Student: An arginine stands out in this site, set among cysteines in a loop of the CPXCG motif-containing cysteine-rich protein from Hahella. The binder is an antibody Fv.

The target sequence is: MIYHLNTYLYLPEKVEMLRYCEVSCPYCGETQTVAVDCSTEIQDYYEDCRICCRSMSMHVTCSYEGEVLDLSVRSEDEA

The starting design is: VH: QITLKESGPTLVKPTQTLTLTCTVSGFSLTSAAVHWIRQPPGKALEWLGVIQSDGRTKYNAAFMSRLTITKDNSKNQVVLTMNNMDPVDTATYYCARLDGTEGGLGYWGQGTLVTVSS VL: DIQMTQSPSSLSASVGDRVTITCKASQDVRYKLAWYQQKPGKAPKLLIYDVIFRATGVPDRFSGSGYGTDFTFTISSLQPEDIATYFCQQDRGSRLTFGQGTKLEIK

How does the antibody meet that arginine and its neighbours?

Tutor: All the structures and binding effects we discuss are computed predictions, and none is measured. Numbering is sequential along each chain; H: and L: mark the antibody's heavy and light chains, and target residues have no prefix.

The arginine, Arg50, lies against H:Leu98 and forms a salt bridge with L:Asp50. The heavy chain also meets the stretch from Ile51 to Arg54, while the light chain covers strand residues including Tyr20, Ala35 and Glu47. Each mutant is made from, and compared with, the best design so far, which we call the template.

Student: What happens with H:alanine 33 to serine?

Tutor: It is predicted to bind worse, so the template stays. H:Ala33, in CDR-H1, makes a backbone-to-backbone hydrogen bond with Ile51 and rests against Cys52 and Cys53. The mutant has no reliable pose, so I can only infer that a hydroxyl fits poorly in this close, largely nonpolar spot.

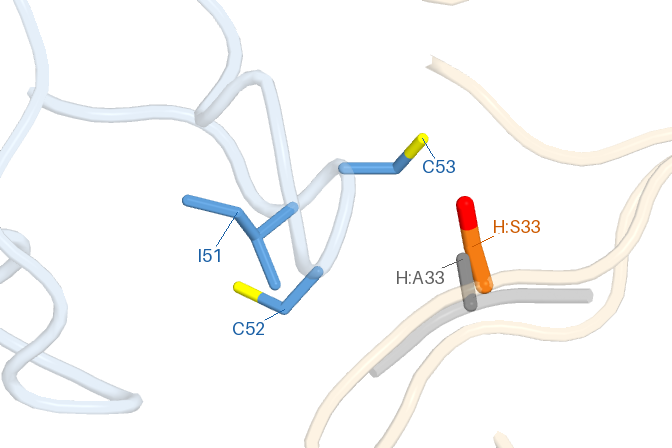
H:alanine 33 to serine is shown with Ile51, Cys52 and Cys53, with the old side chain gray, the new one orange and target residues blue. These views use one predicted model apiece and draw its polar contacts as dashes; a bond that most other predictions lack is treated as absent in the text.

Student: And L:aspartate 91 to histidine?

Tutor: This mutant is more likely to bind, by the model, and becomes the template. L:Asp91, in CDR-L3, has no consistent target contact, whereas the histidine just reaches Arg50. So faint a contact does not explain the gain well.

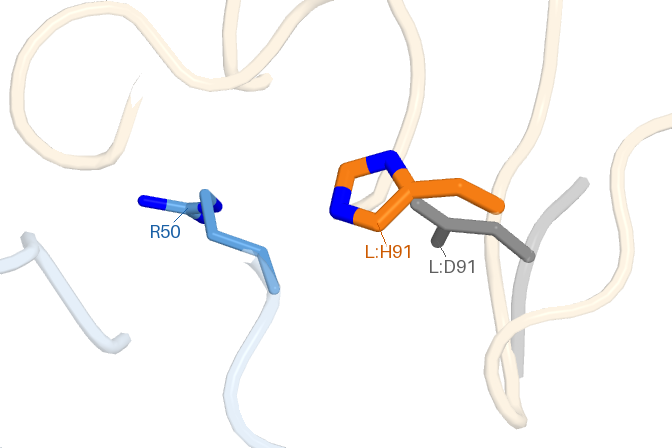
L:aspartate 91 to histidine is shown beside Arg50.

Student: What does H:alanine 33 to serine do on this template?

Tutor: It is predicted to bind far worse and is dropped. The alanine's contacts with Ile51, Cys52 and Cys53 again give way to an uncertain pose, so L:His91 does not make serine acceptable here.

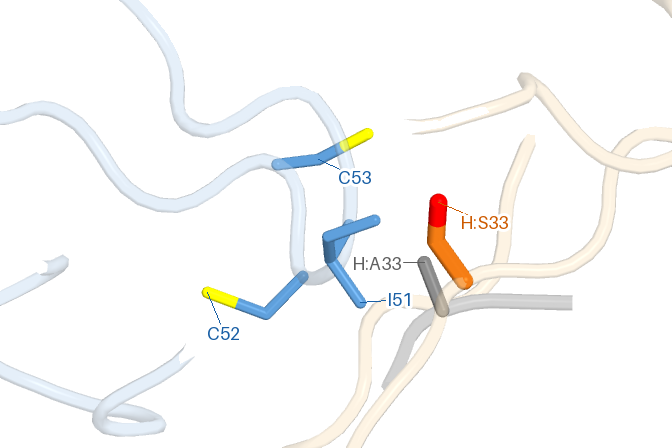
H:alanine 33 to serine appears with Ile51, Cys52 and Cys53.

Student: How about H:glutamine 52 to phenylalanine with L:glycine 93 to lysine?

Tutor: The pair is far less likely to bind, by the model, and neither mutation is kept. H:Gln52, in CDR-H2, lies against Cys53 and hydrogen bonds to its backbone, while L:Gly93, in CDR-L3, grazes Asp48. The mutant cannot be placed with confidence. Both mutations add bulk, so crowding is plausible, but neither can be blamed alone.

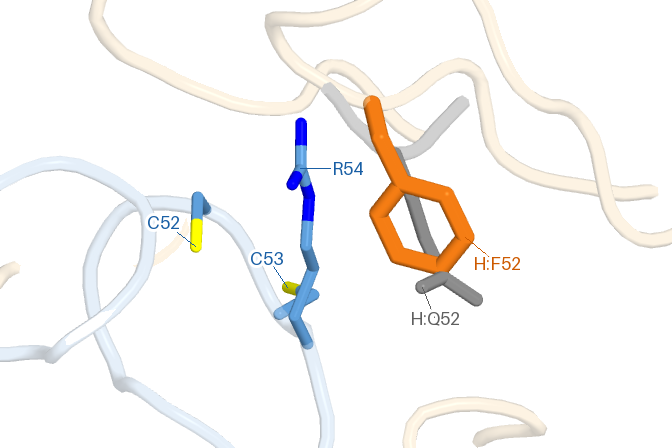
H:glutamine 52 to phenylalanine is shown with Cys52, Cys53 and Arg54.

Student: And H:glutamine 52 to valine by itself?

Tutor: Predicted binding is far worse, so the glutamine stays. No dependable pose replaces its contacts with Cys53. Valine is smaller than glutamine but branches right beside the backbone, which suggests that shape matters here as well as size.

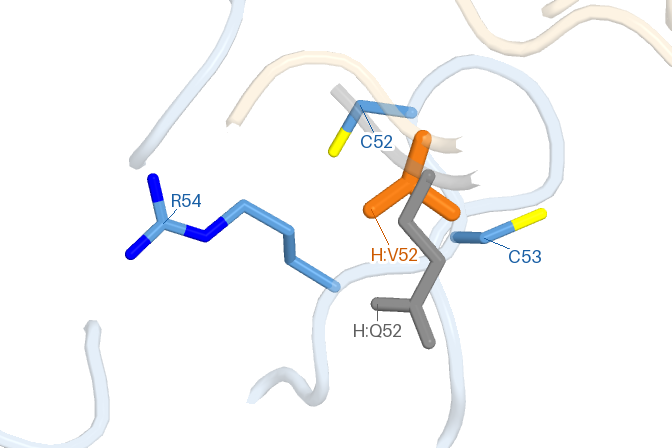
H:glutamine 52 to valine is laid onto the earlier design's pose, beside Cys52, Cys53 and Arg54.

Student: What about H:alanine 32 to isoleucine?

Tutor: By the model, this mutant is much less likely to bind, and it is set aside. In the template, H:Ala32 of CDR-H1 only brushes Ile51 and Cys52, and with isoleucine no convincing complex emerges. A light contact need not mean there is room to fill.

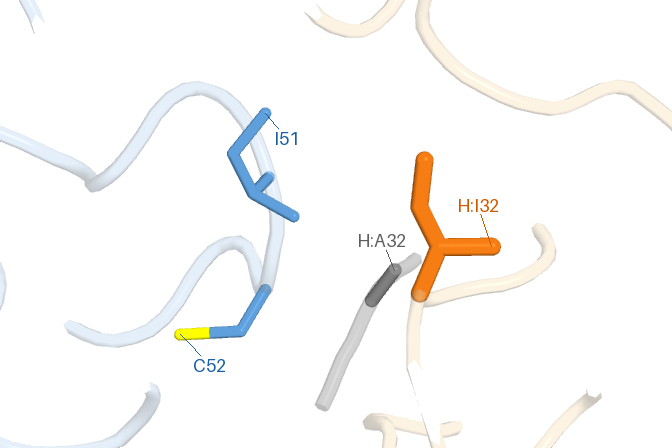
H:alanine 32 to isoleucine is shown near Ile51 and Cys52.

Student: What comes of L:arginine 30 to phenylalanine?

Tutor: It is predicted to bind about as well, and the template is unchanged. L:Arg30, in CDR-L1, forms a salt bridge with Glu47 and a hydrogen bond to the Ala35 backbone. Phenylalanine instead lies against Leu18, Val36 and Asp37. Nearby, L:Tyr31 loses its hydrogen bond to Ala35, L:Ile52 leaves Tyr20, and the framework residue L:Tyr67 trades Leu18 for Lys14. The new packing seems to roughly offset the losses.

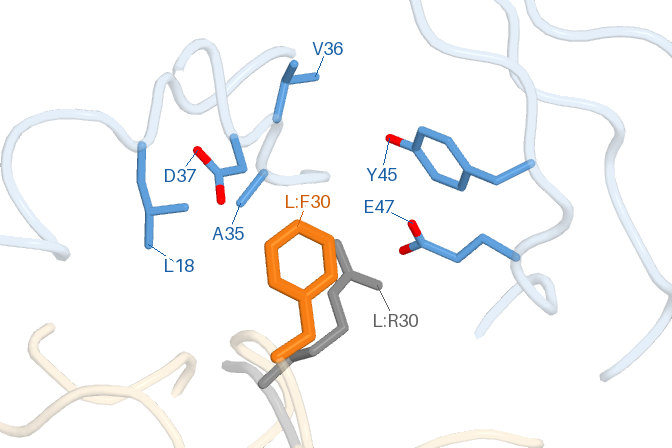
L:arginine 30 to phenylalanine is shown among Leu18, Ala35, Val36, Asp37, Tyr45 and Glu47.

Student: And H:alanine 32 to methionine?

Tutor: That is predicted to bind far worse, so alanine remains. Its slight contact with Ile51 and Cys52 is replaced by no trustworthy pose. Since flexible methionine fares like branched isoleucine, the likely problem is size.

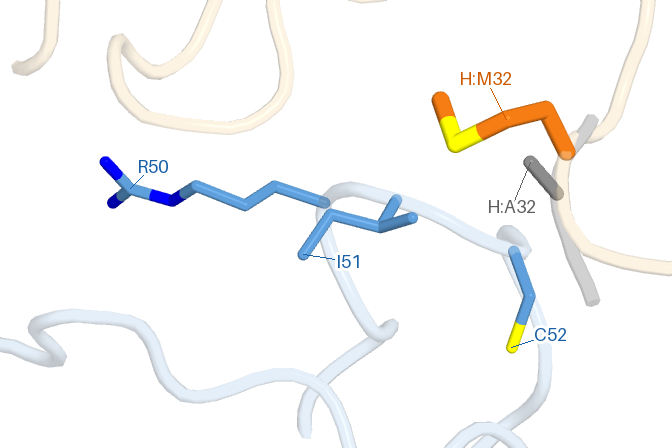
H:alanine 32 to methionine appears with Arg50, Ile51 and Cys52.

Student: How does L:lysine 32 to leucine fare?

Tutor: It is predicted to bind better and is carried forward. L:Lys32, in CDR-L1, lies against Glu47 and forms a salt bridge with it, but also puts a positive charge near Arg50. Leucine touches both only lightly, and L:Tyr67 gains contact with Lys14. Relieving the repulsion may be worth more than the salt bridge, especially as Glu47 still has L:Arg30 for a partner.

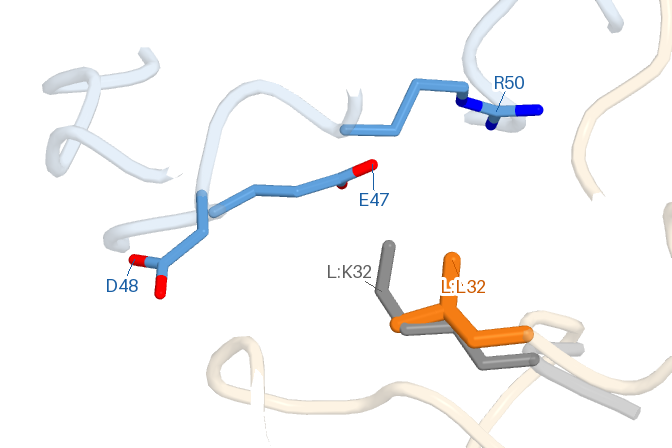
L:lysine 32 to leucine is shown with Glu47, Asp48 and Arg50.

Student: What about H:glycine 106 to aspartate?

Tutor: Binding is far less likely, by the model, so the template stands. H:Gly106, in CDR-H3, has no lasting contact with the target, and the mutant's pose is unresolved. The contacts do not explain this result.

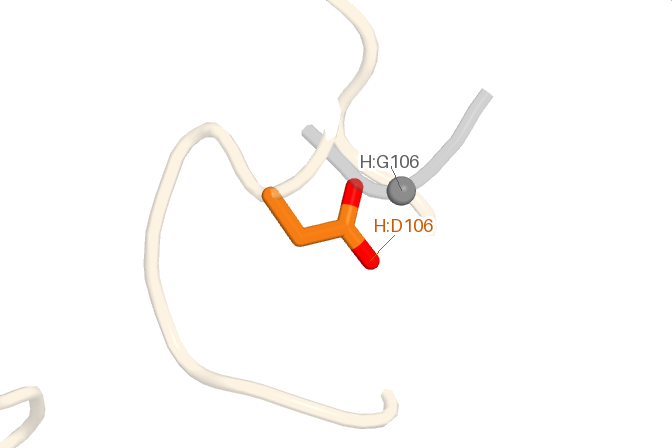
H:glycine 106 to aspartate is shown with no target residue close enough to draw.

Student: With L:Leu32 in place, what does H:alanine 33 to serine do?

Tutor: It is predicted to bind far worse and is not kept. This time there is a pose to read. Serine retains the alanine's contacts and adds a hydrogen bond to the Ile51 backbone, but H:Ser53 loses its backbone-to-backbone bond with Cys52. Accommodating the hydroxyl may disturb the neighbouring pairing, so an added hydrogen bond is no guarantee of a gain.

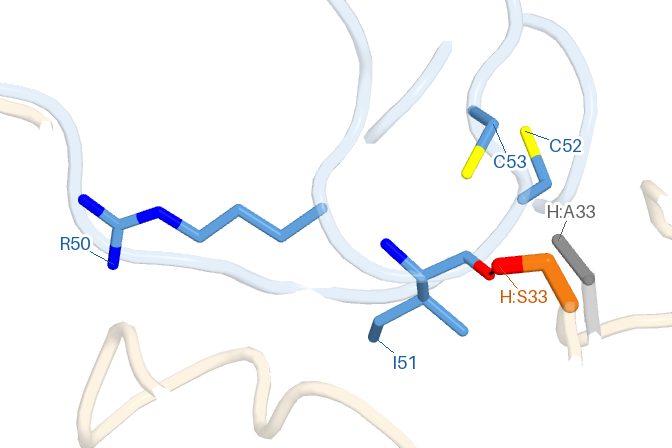
H:alanine 33 to serine is shown with Arg50, Ile51, Cys52 and Cys53.

Student: And H:glutamine 52 to alanine with L:glycine 93 to asparagine?

Tutor: Together they make binding more likely, by the model, and both join the template. By now H:Gln52 rests on Cys53 without its earlier hydrogen bond, and alanine keeps that contact. L:Asn93 grazes Asp48 as glycine does. Elsewhere, H:Arg56 no longer sits near the like charge of Arg54, and L:Tyr67 leaves Lys14. A smaller residue may let CDR-H2 settle more comfortably, though the two mutations cannot be separated.

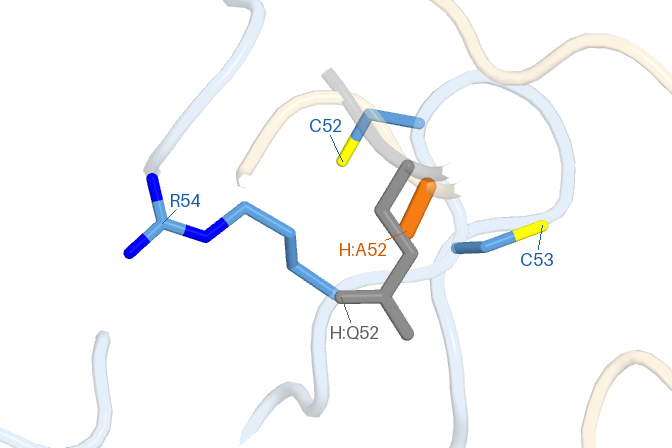
H:glutamine 52 to alanine appears beside Cys52, Cys53 and Arg54.

Student: What follows from H:serine 53 to aspartate with H:glycine 103 to arginine?

Tutor: The mutant is predicted to bind much worse, and both are discarded. H:Ser53, in CDR-H2, lies against Cys52 and pairs backbones with it, while H:Gly103, in CDR-H3, just reaches Arg50. The mutant has no reliable placement. Aspartate could upset the pairing, or arginine could crowd and repel Arg50, or both.

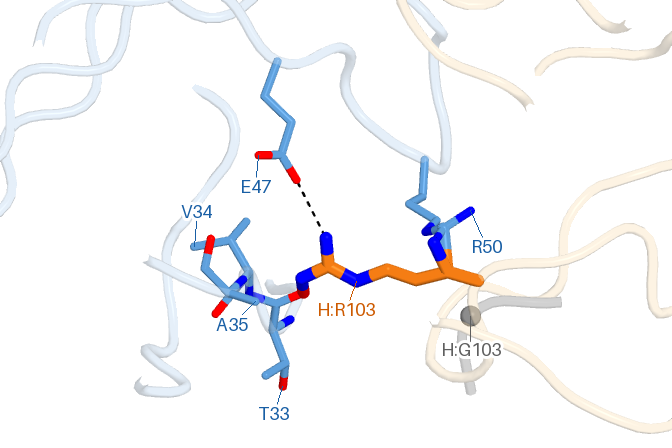
H:glycine 103 to arginine is shown with Thr33, Val34, Ala35, Glu47 and Arg50.

Student: How about H:glutamate 102 to isoleucine?

Tutor: It is less likely to bind, by the model, so glutamate stays. H:Glu102, in CDR-H3, has no regular target contact, and isoleucine only skims Arg50. H:Ala33 now lies against Ile51 but loses its hydrogen bond to it and its contacts with Cys52 and Cys53, which meet H:Ala52 and H:Val50 respectively. This rearrangement may contribute, but the cause is uncertain.

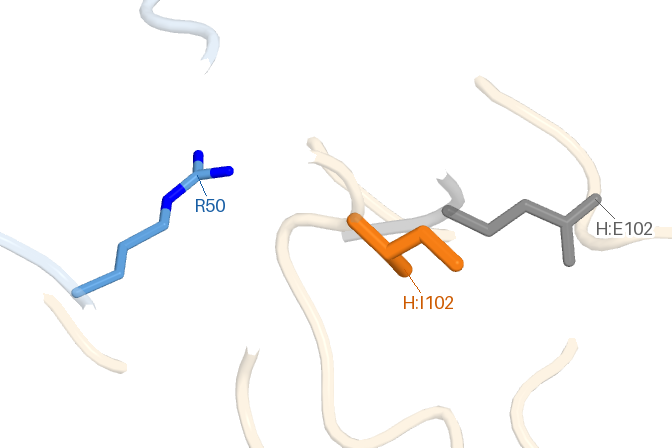
H:glutamate 102 to isoleucine is shown near Arg50, with the old binder laid onto the new pose.

Student: What does H:glycine 106 to aspartate do on the present template?

Tutor: Predicted binding is about the same, and the template keeps glycine. Neither residue makes steady contact with the target. H:Ala33 shifts its contacts just as in the previous mutant and H:Val50 meets Cys53, but here H:Ser31 gains a hydrogen bond to Glu30, which might compensate. Losing the H:Ala33 backbone bond is therefore not always costly, and one mutation can fare very differently on different templates.

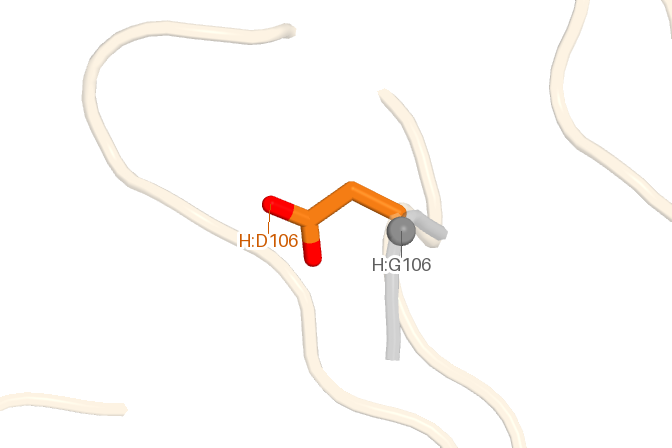
H:glycine 106 to aspartate is shown with the old binder laid onto the new pose and no target residue near enough to draw.

Student: And H:aspartate 99 to isoleucine?

Tutor: This one is far less likely to bind, by the model, and is left out. H:Asp99, in CDR-H3, lightly touches Arg50 and Ile51, whereas isoleucine holds no steady contact and the pose shifts. H:Ala33 loses its backbone bond and both cysteine contacts, H:Ser53 forms hydrogen bonds to Ile51, and H:Ala52 meets Cys52. The aspartate may help keep the heavy chain aligned with the target loop.

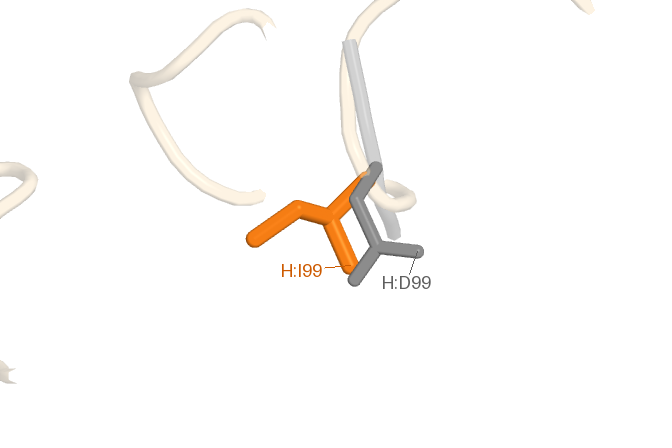
H:aspartate 99 to isoleucine is shown with the old binder laid onto the new pose and no target residue within drawing range.

Student: What about H:alanine 52 to serine with L:aspartate 50 to leucine?

Tutor: The pair is predicted to bind better and becomes the template. H:Ser52 keeps the alanine's contact with Cys53. In CDR-L2, L:Leu50 gives up the aspartate's salt bridge with Arg50 and lies against Thr33. Burying a charge carries a cost in lost water contacts, so nonpolar packing may serve as well or better, but neither mutation can take the credit alone.

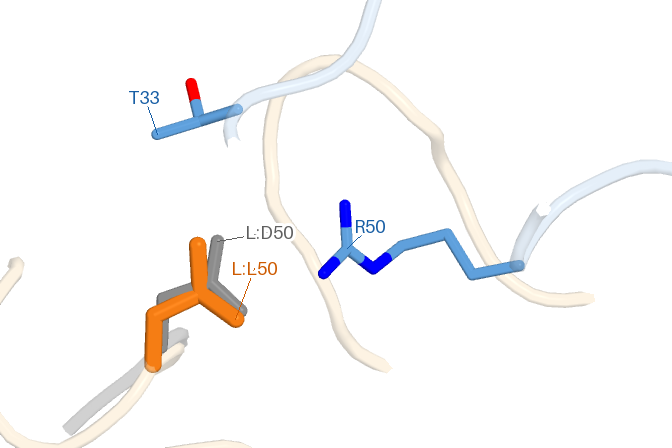
L:aspartate 50 to leucine is shown with Thr33 and Arg50.

Student: Which design comes out best overall?

Tutor: That last template, which is predicted to bind far better than the start and has a confidently modelled interface. It carries H:Ser52, L:Leu32, L:Leu50, L:His91 and L:Asn93.

Its sequence is: VH: QITLKESGPTLVKPTQTLTLTCTVSGFSLTSAAVHWIRQPPGKALEWLGVISSDGRTKYNAAFMSRLTITKDNSKNQVVLTMNNMDPVDTATYYCARLDGTEGGLGYWGQGTLVTVSS VL: DIQMTQSPSSLSASVGDRVTITCKASQDVRYLLAWYQQKPGKAPKLLIYLVIFRATGVPDRFSGSGYGTDFTFTISSLQPEDIATYFCQQHRNSRLTFGQGTKLEIK

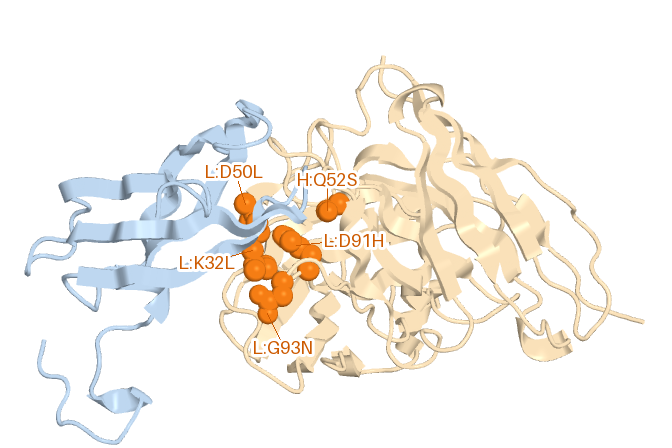
The whole final complex is shown with the target pale blue, the binder pale orange and the side chains that differ from the start as orange spheres.

Student: So what does this target want from a binder?

Tutor: The predictions favor small residues along Ile51 to Cys53. H:Ala33 and H:Ser53 pair backbones with Ile51 and Cys52, with H:Ala32 alongside, and serine or alanine appears to suit H:52. Charged partners flank this stretch, H:Asp54 for Arg54 and H:Lys58 for Asp48, which also takes a hydrogen bond from L:Ser94.

Around Arg50, they favor largely uncharged neighbours: H:Leu98 for packing, L:His91, which hydrogen bonds to it in the final design, and leucine at L:32 and perhaps L:50. On the strands, L:Arg30 and L:Tyr31 engage Glu47 and the Ala35 backbone, though phenylalanine is tolerated at L:30. L:Ile52 and L:Phe53 cover Tyr20, and L:Tyr67 reaches Lys14 and Leu18.

They disfavor bulk at H:32, serine at H:33, valine and possibly phenylalanine at H:52, and isoleucine in place of H:Asp99 or H:Glu102. Positive charge close to Arg50 also seems best avoided.